# Side-chain replacements in a nanobody against a DUF427 protein

The surface this nanobody covers is a patch of strands and loops where aromatic rings lie among charged side chains. It belongs to a DUF427 domain-containing protein from Gammaproteobacteria.

Target sequence: MAAKRDDRIHLEAAPVRVRVSAGEVLLADSRDAITLHERGYPTRWYLPHADIAPDRLNPSTTRTHCPHKGEAQYYHLQLPGGETLEDAAWAYRQPIEAVAAIAGRVAFDHPQLRLHVESA

Starting nanobody: EVQLVESGGGLVQPGRSLTLSCAASGFTVSLYPMGWYRQAPGKQRELVAAIGGGGTEYADSVKGRFTISRDNAKNSIYLQMNSLRPEDTALYYCARGKDNLTPPPAVWGQGTQVTVSS

Computed backbone of the complex, before any changes:
């Protein structure tokens, strides 16, 4: 069975555990991430919203468009003690069909975040 | 630590050329959308040029005059600015995007001043 060739994006449901932290604060812990590989971009892990600590994601007014994934909606991350990490997470709620598996899942990127990915 | 350091700004006469450099550390530039922004006094910061995902993008005001490029061996991006005009006067920032360069990135350099005047 030949894989699709020259696709910009490749998704996989690899058996990994993904933890997202800021310092010692654990913000997400998932064994159900979708791994997204995109040419020219770092590997991203799209986590189910349920695996994110409650009350940590606040909707941002920020929106972006990717011709290969759709419209991304951004979130601010709220830390204990009142600090906010602006636009530190995003989701594609209605992604383009080719990446439908990431719909409603959340990816993270911020200088204060660490993603710890290990084989499950 | 993730760091971006711009250099190459200065005072130049209209019509001349200038090359800006941005050295990155703590990450690999070829794996991220990267861009140059500028902010003139009293104006909002605007995207000037972007590189990533196999392509480049330019603000309309600089198309044909500016060229963004990347040197993966030096982990750096560059902005070649030709035919400079007084309107190009601004503080120029290098930035690393997340999933896109519009909205404003969270990782910026300190900026390098470009002043174009007679």
């Amino acid at each position: 069975m030949a894989a699709k060739r020259d696709d910009r994006i490749h998704l996989e449901a690899a058996p990994v555990r993904v933890r997202v932290s800021a310092g010692e604060v654990l913000l997400a812990d998932s064994r159900d991430a979708i791994t997204l590989h995109e040419r020219g971009y770092p590997t991203r892990w799209y986590l189910p919203h349920a695996d994110i600590a409650p009350d940590r994601l606040n909707p941002s007014t920020t929106r972006t468009h990717c011709p290969h994934k759709g419209e991304a909606q951004y979130y601010h991350l709220q830390l204990p003690g009142g600090e906010t990490l602006e636009d530190a997470a995003w989701a594609y709620r209605q992604p383009i069909e080719a990446v439908a598996a990431i719909a409603g899942r959340v990816a993270f990127d911020h200088p204060q975040l660490r993603l710890h990915v290990e084989s499950a | 630590e993730v760091q971006l350091v711009e250099s190459g700004g200065g005072l130049v006469q209209p019509g001349r050329s200038l090359t800006l450099s941005c050295a990155a550390s703590g990450f690999t530039v070829s794996l991220y959308p990267m861009g140059w922004y500028r902010q003139a006094p009293g104006k909002q910061r605007e995207l000037v040029a972007a590189i990533g995902g196999g392509g480049t993008e330019y603000a309309d005001s600089v198309k044909g005059r500016f060229t963004i490029s990347r040197d993966n061996a030096k982990n750096s991006i560059y902005l070649q600015m030709n035919s400079l005009r007084p309107e190009d006067t601004a503080l120029y920032y290098c930035a690393r995007g997340k999933d896109n360069l519009t909205p404003p990135p969270a990782v910026w350099g300190q900026g390098t001043q470009v002043t174009v005047s007679s």

All structures and outcomes here are computed, and none has been measured in a laboratory. Numbering runs sequentially along each chain, without an antibody scheme. Replacements are always in the binder, whose binding loops are CDR1, CDR2 and CDR3. Each design is made from the best design so far and compared with it.

## p.Thr102Phe

What does p.Thr102Phe do in CDR3? The design underperforms in silico. An aromatic ring replaces a small polar group, but neither this variant nor the start is placed reliably on the target, so contacts cannot explain the result.

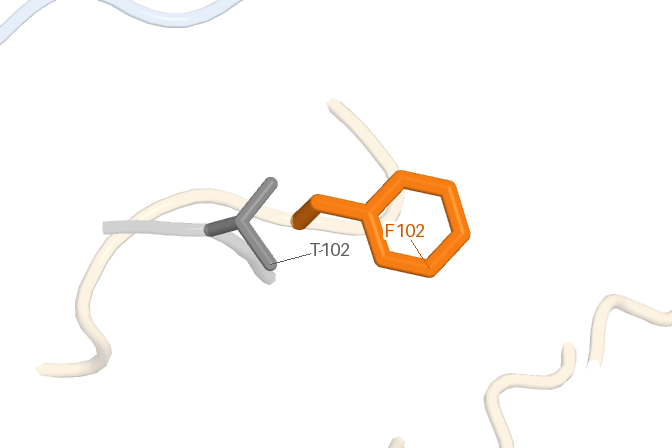
The p.Thr102Phe site, with the old side chain gray and the new one orange; target residues, blue in these close-ups, are too distant to appear here. Dashes in these pictures mark polar contacts in a single prediction; only those that persist from model to model count as bonds in the text.

## p.Arg96Thr

How does p.Arg96Thr, also in CDR3, fare? Predicted affinity falls. Threonine gives up arginine's reach and positive charge, though with the binding position unsettled, no particular lost contact can be blamed.

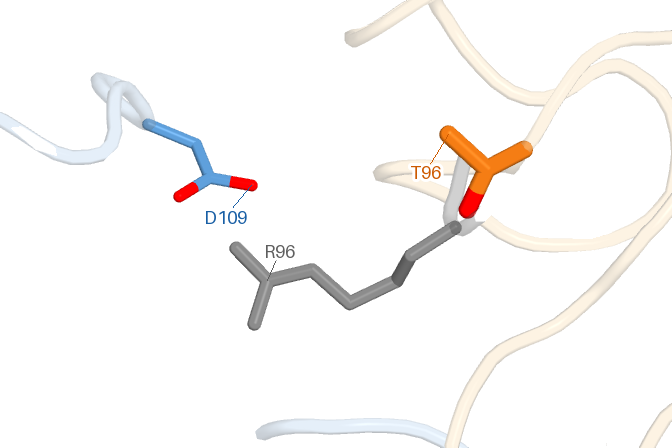
The p.Arg96Thr site with target Asp109.

## p.Gly53Asp/p.Thr102Phe

What follows from pairing CDR2 and CDR3 replacements in p.Gly53Asp/p.Thr102Phe? The combination is computed to be unfavorable. It adds a negative charge and a ring, and the complex remains too uncertain to show what either does.

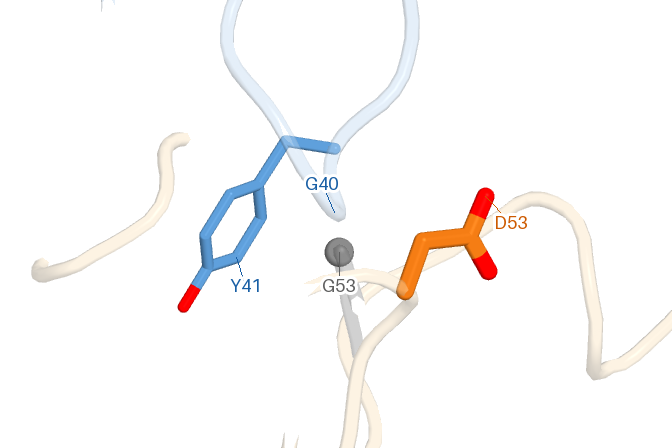
The p.Gly53Asp site with target Gly40 and Tyr41, the old binder overlaid on the new pose.

## p.Arg96Ser/p.Asn100Thr

Does p.Arg96Ser/p.Asn100Thr help or hinder? Predicted binding is reduced. Both CDR3 positions take short hydroxyl side chains, but no dependable interface emerges and their effects cannot be separated.

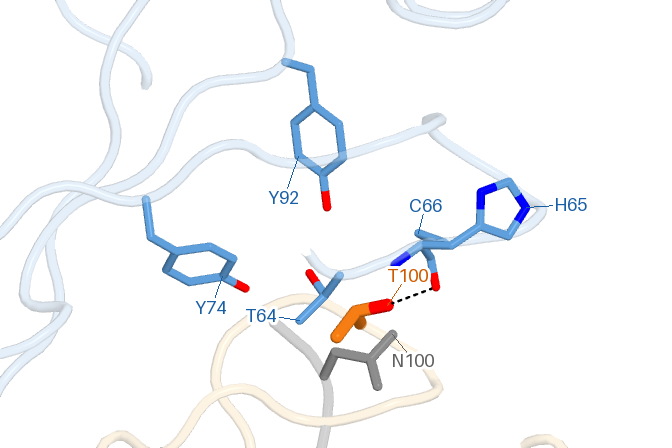
The p.Asn100Thr site with target Thr64, His65, Cys66, Tyr74 and Tyr92.

## p.Leu31Ile/p.Asp99Gly

Where does p.Leu31Ile/p.Asp99Gly leave the nanobody? It is less likely to bind, by the model. CDR1 position 31 stays hydrophobic while CDR3 loses a carboxylate and gains flexibility. The placement is again too doubtful to interpret.

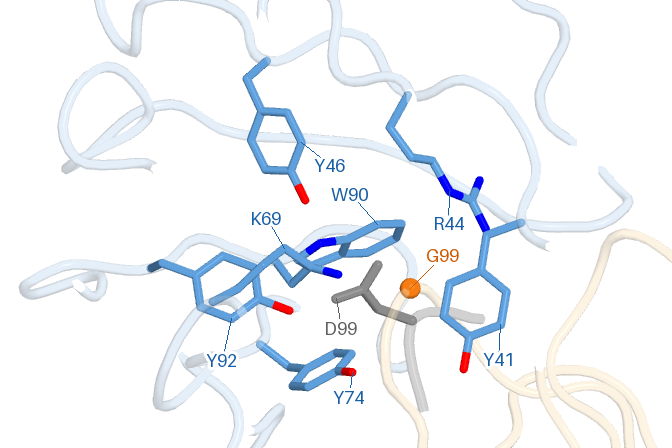
The p.Asp99Gly site among target residues including Arg44, Lys69, Trp90 and Tyr92.

## p.Asp99Leu/p.Val107Trp

What is the effect of p.Asp99Leu/p.Val107Trp? Predicted affinity falls. Leucine removes a charge and tryptophan adds bulk, yet this more hydrophobic CDR3 finds no well-defined seat on the target.

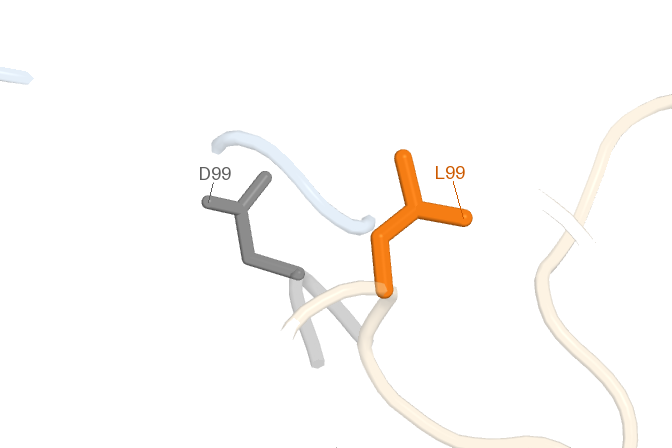
The p.Asp99Leu site, the old binder overlaid on the new pose, with no target residue near enough to draw.

## p.Gly53Tyr

How does CDR2 respond to p.Gly53Tyr? The design underperforms the start in silico. Tyrosine adds a large ring and restricts the backbone, but the uncertain complex cannot show whether either matters.

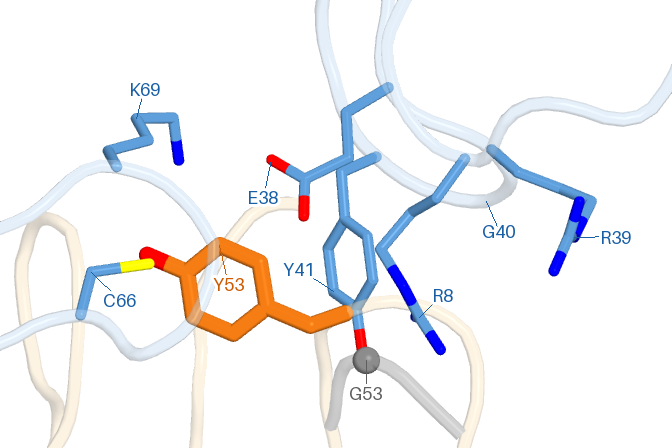
The p.Gly53Tyr site among target residues including Glu38, Arg39, Gly40 and Tyr41.

## p.Tyr32Ile/p.Asp99Arg

What comes of p.Tyr32Ile/p.Asp99Arg? Predicted binding is reduced, and the start remains the best design so far. CDR1 loses a ring and a CDR3 charge is reversed, with no trustworthy contacts to explain the decline.

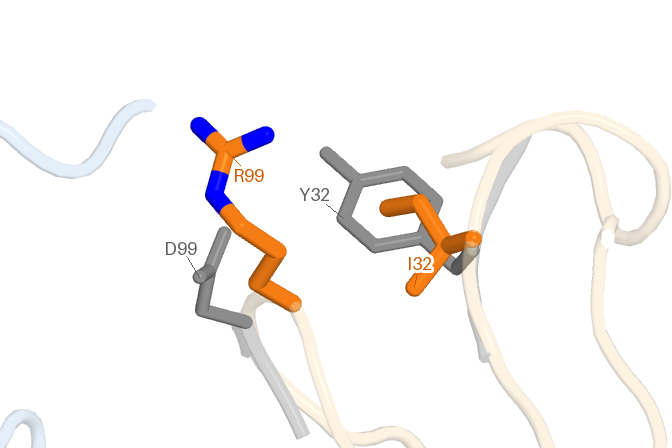
The p.Tyr32Ile/p.Asp99Arg sites, the old binder overlaid on the new pose, with no target residue in range.

## p.Leu31Thr

What does p.Leu31Thr do in CDR1? Predicted affinity rises, and the replacement is carried forward. The nanobody now takes a well-defined position, with its Thr31 just grazing the target loop of Gly40, Tyr41 and Pro42. Such light contact hardly explains the gain, but a smaller, polar side chain may suit this rim of the interface better than leucine.

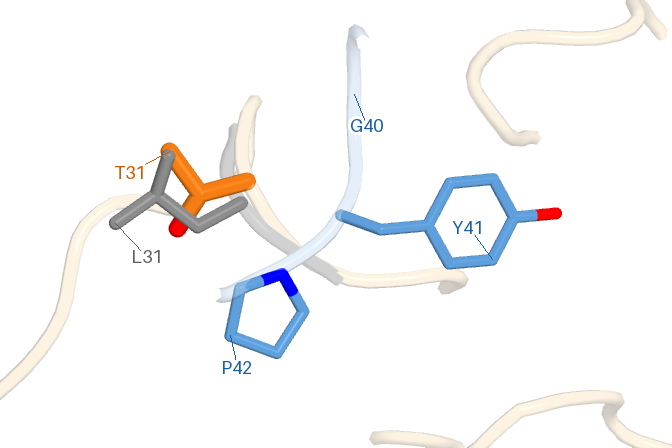
The p.Leu31Thr site with target Gly40, Tyr41 and Pro42.

## p.Thr31Ser/p.Pro103Ala

How does p.Thr31Ser/p.Pro103Ala compare? It outperforms the best design so far in silico, and both replacements are kept. Binder Ser31 brushes the same loop as threonine. In CDR3, Pro103 rests against target Thr64 and Tyr74, whereas alanine keeps only Tyr74.

Binder Asn100 gains a hydrogen bond to target Thr64, while binder Lys98 loses its bond to the backbone of target Glu86. Removing proline may let CDR3 settle differently, though neither replacement can be credited alone.

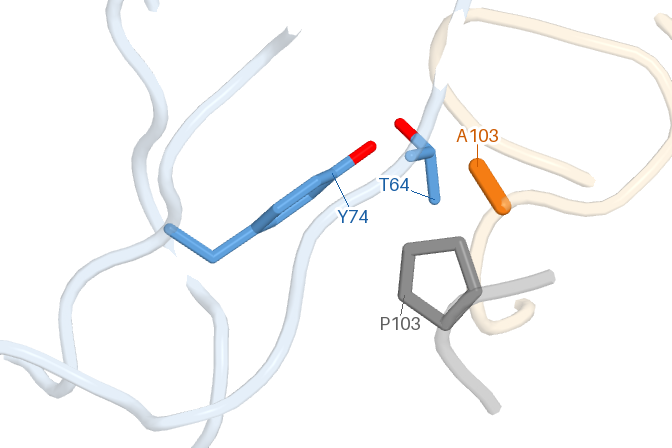
The p.Pro103Ala site with target Thr64 and Tyr74, the old binder overlaid on the new pose.

## p.Asp99Tyr

What happens with p.Asp99Tyr in CDR3? Predicted affinity falls sharply, so aspartate stays. Although it lies near the like-charged target Glu38, binder Asp99 forms a salt bridge with target Lys69, rests against target Trp90 and Tyr92, and hydrogen-bonds to the latter. With tyrosine, the nanobody can no longer be placed reliably. This spot probably needs a negative charge, and may also lack room for a ring.

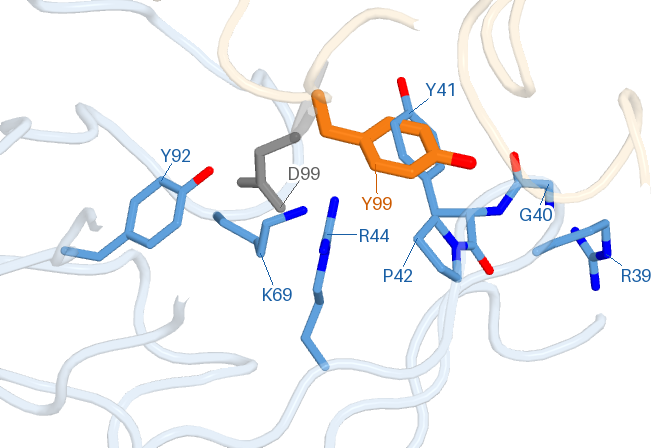
The p.Asp99Tyr variant overlaid on the earlier design's pose, with target residues including Arg44, Lys69 and Tyr92.

## p.Asn100Ser

Does p.Asn100Ser, next along CDR3, make a difference? Predicted binding is improved, making this the best design so far. Asparagine's hydrogen bond to target Thr64 gives way to simple packing by serine. Meanwhile, binder Asp99 gains a salt bridge with target Arg44 and stops packing against target Tyr92. The shorter side chain may help by letting its acidic neighbor sit better among the target's positive charges.

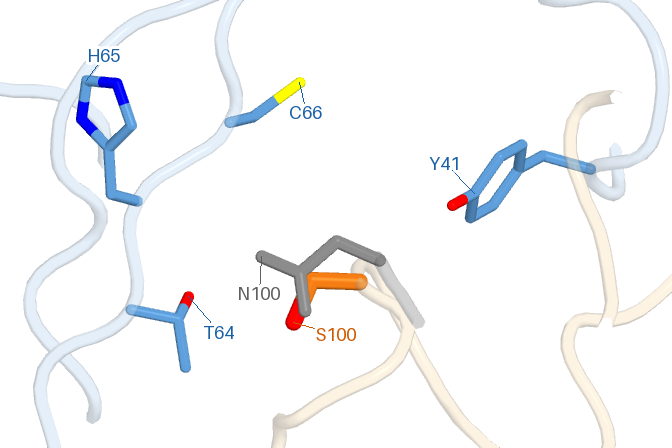
The p.Asn100Ser site with target Tyr41, Thr64, His65 and Cys66.

## p.Ser31Met/p.Lys98Thr

How does p.Ser31Met/p.Lys98Thr fare? The pair is computed to be unfavorable and is dropped. Binder Met31, like serine, only skims the target loop. In CDR3, Thr98 retains lysine's backbone hydrogen bond to target Arg44 and its packing against target Trp90 and Asp109, but loses the bond to the backbone of target Asp87.

Binder Asp99 shifts away from target Glu38, loses its salt bridge with target Arg44 and leans on target Tyr92 again. Binder Pro104 takes over from Ala103 against target Tyr74 and also meets target Asp87. Losing lysine's reach could be the cost, as could returning a hydrophobic residue to position 31.

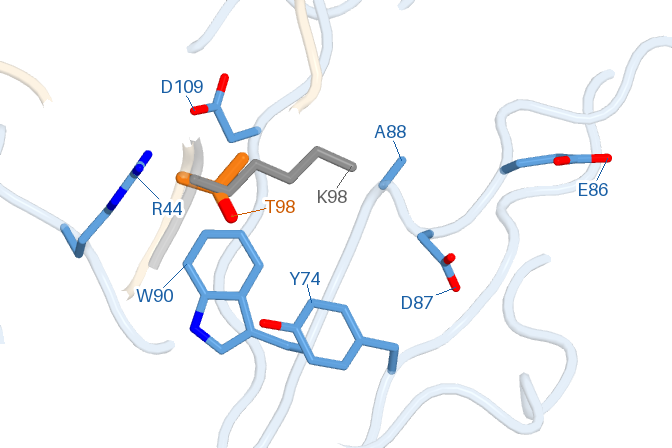
The p.Lys98Thr site among target residues including Arg44, Asp87, Trp90 and Asp109.

## p.Tyr32Phe/p.Asp99Glu

What results from p.Tyr32Phe/p.Asp99Glu? Predicted binding is essentially unchanged, and the pair is not adopted. In CDR1, Phe32 still lies against target Pro42, but the backbone-to-backbone hydrogen bond with target Gly40 disappears. Binder Glu99 keeps the salt bridges with target Arg44 and Lys69 and avoids target Glu38, while losing the hydrogen bond to target Trp90.

Elsewhere, binder Arg96 gains a salt bridge with target Asp109, and binder Pro104 leaves target Thr62. Gains and losses may cancel, with the retained negative charge plausibly explaining why glutamate is tolerated where tyrosine is not.

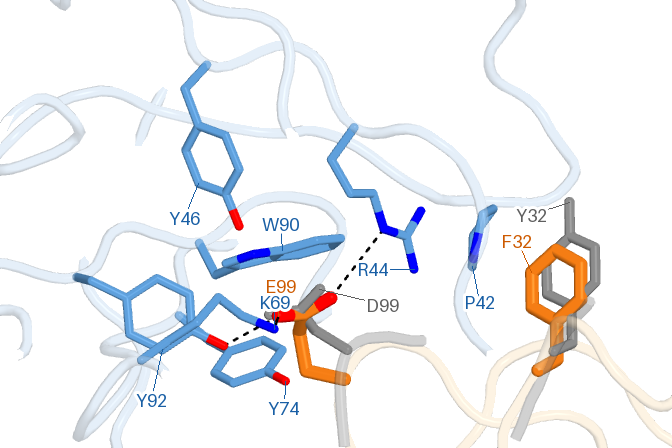
The p.Tyr32Phe/p.Asp99Glu sites with target residues including Pro42, Arg44, Lys69 and Trp90.

## p.Pro33Val

Where does p.Pro33Val in CDR1 lead? The nanobody is far less likely to bind, by the model, so proline stays. Either side chain sits against target Tyr41, but with valine, binder Tyr32 loses its backbone bond to target Gly40, while binder Asp99 gains a hydrogen bond to target Tyr46.

The previous design loses the same backbone bond at no net cost, so contacts alone do not explain this large drop. Proline's rigid ring may hold CDR1 in a shape that fits the target loop.

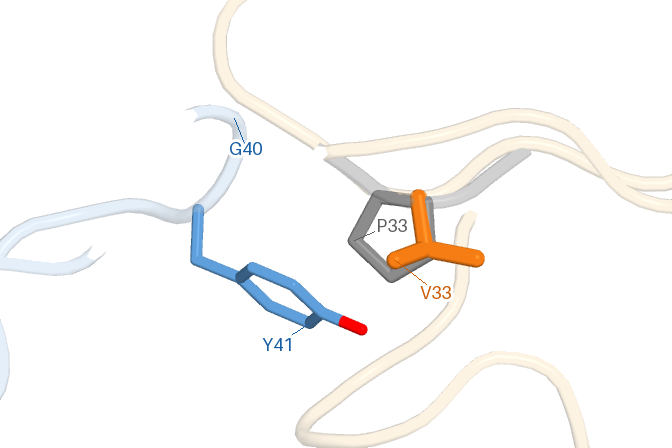
The p.Pro33Val site with target Gly40 and Tyr41.

## p.Ser31Asn

What is the effect of p.Ser31Asn? Predicted affinity holds about level, and serine is retained. Both residues make only glancing contact with target Gly40, Tyr41 and Pro42, consistent with a rim position that accepts various small polar side chains.

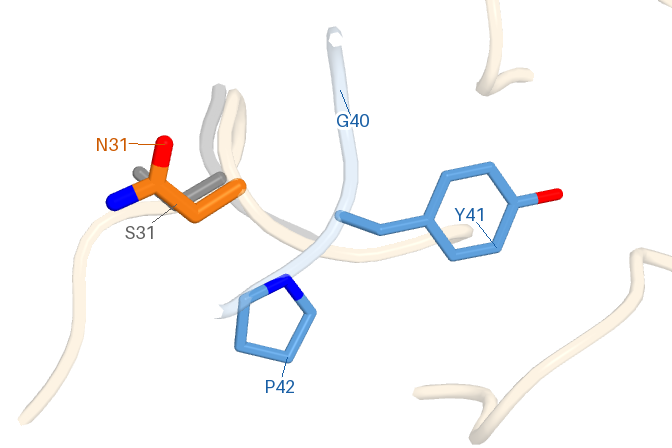
The p.Ser31Asn site with target Gly40, Tyr41 and Pro42.

## p.Gly52Ala/p.Gly54Gln

How does p.Gly52Ala/p.Gly54Gln in CDR2 compare? The pair is computed to be favorable and is kept. Neither glycine has a lasting contact with the target. The new Ala52 nestles against target Tyr41, while binder Gln54 finds no steady partner. Binder Arg96 also gains a salt bridge with target Asp109, and binder Pro104 leaves target Thr62. A methyl group against an aromatic ring is a plausible benefit, but no design separates the replacements.

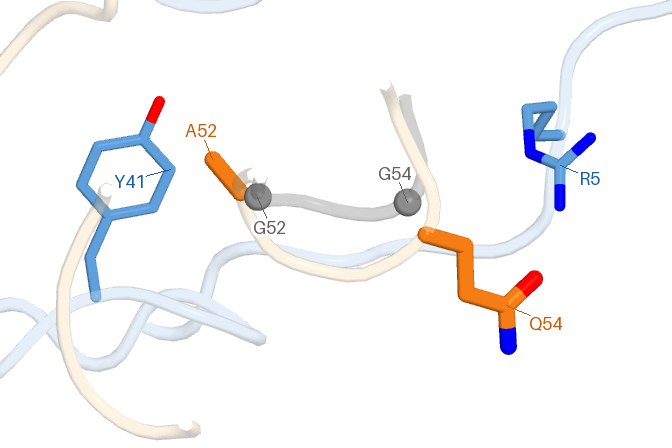
The p.Gly52Ala/p.Gly54Gln sites with target Arg5 and Tyr41.

## The resulting nanobody

The best design overall carries p.Leu31Ser/p.Gly52Ala/p.Gly54Gln/p.Asn100Ser/p.Pro103Ala. It far outperforms the start in silico, and its interface is predicted with confidence.

Final sequence: EVQLVESGGGLVQPGRSLTLSCAASGFTVSSYPMGWYRQAPGKQRELVAAIAGQGTEYADSVKGRFTISRDNAKNSIYLQMNSLRPEDTALYYCARGKDSLTAPPAVWGQGTQVTVSS

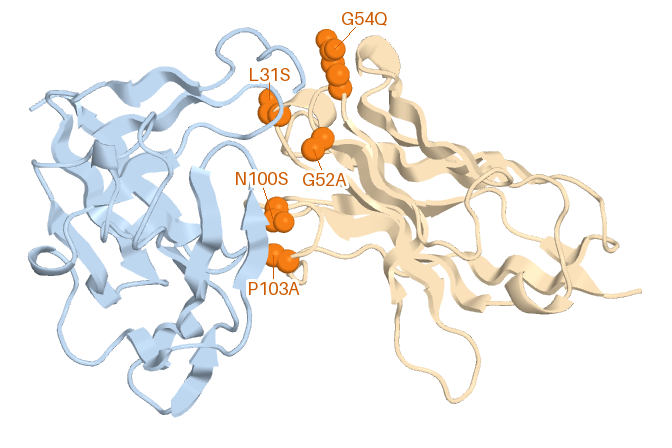
The whole final complex, with the target pale blue, the binder pale orange and side chains that differ from the start as orange spheres.

## What this target wants from a binder

The predictions favor a CDR3 that complements the target's charges. An acidic residue at binder position 99 pairs with target Arg44 and Lys69, beside target Trp90 and Tyr92. Long basic side chains suit positions 96 and 98: binder Arg96 pairs with target Asp109, while binder Lys98 lies along target Trp90 and, in the final complex, reaches the backbone of target Glu86 and Asp87. Compact residues supply the remaining CDR3 packing, with binder Ser100 on target Thr64, binder Ala103 on target Tyr74, and binder Ala106 and Val107 on target Pro111.

Against the target loop from Gly40 to Pro42, the predictions favor a binder with a small polar residue at 31, an aromatic ring at 32 and proline at 33. Alanine at 52 adds packing there, although it is tested only together with glutamine at 54.

The replacements most clearly to avoid, by the model, are tyrosine at binder position 99 and valine at 33. Large hydrophobic residues at 31 and shortened side chains at 96 or 98 also look unfavorable, on evidence that partly comes from paired replacements or uncertain complexes. None of the designs that add aromatic bulk at 53, 102 or 107 improves predicted binding.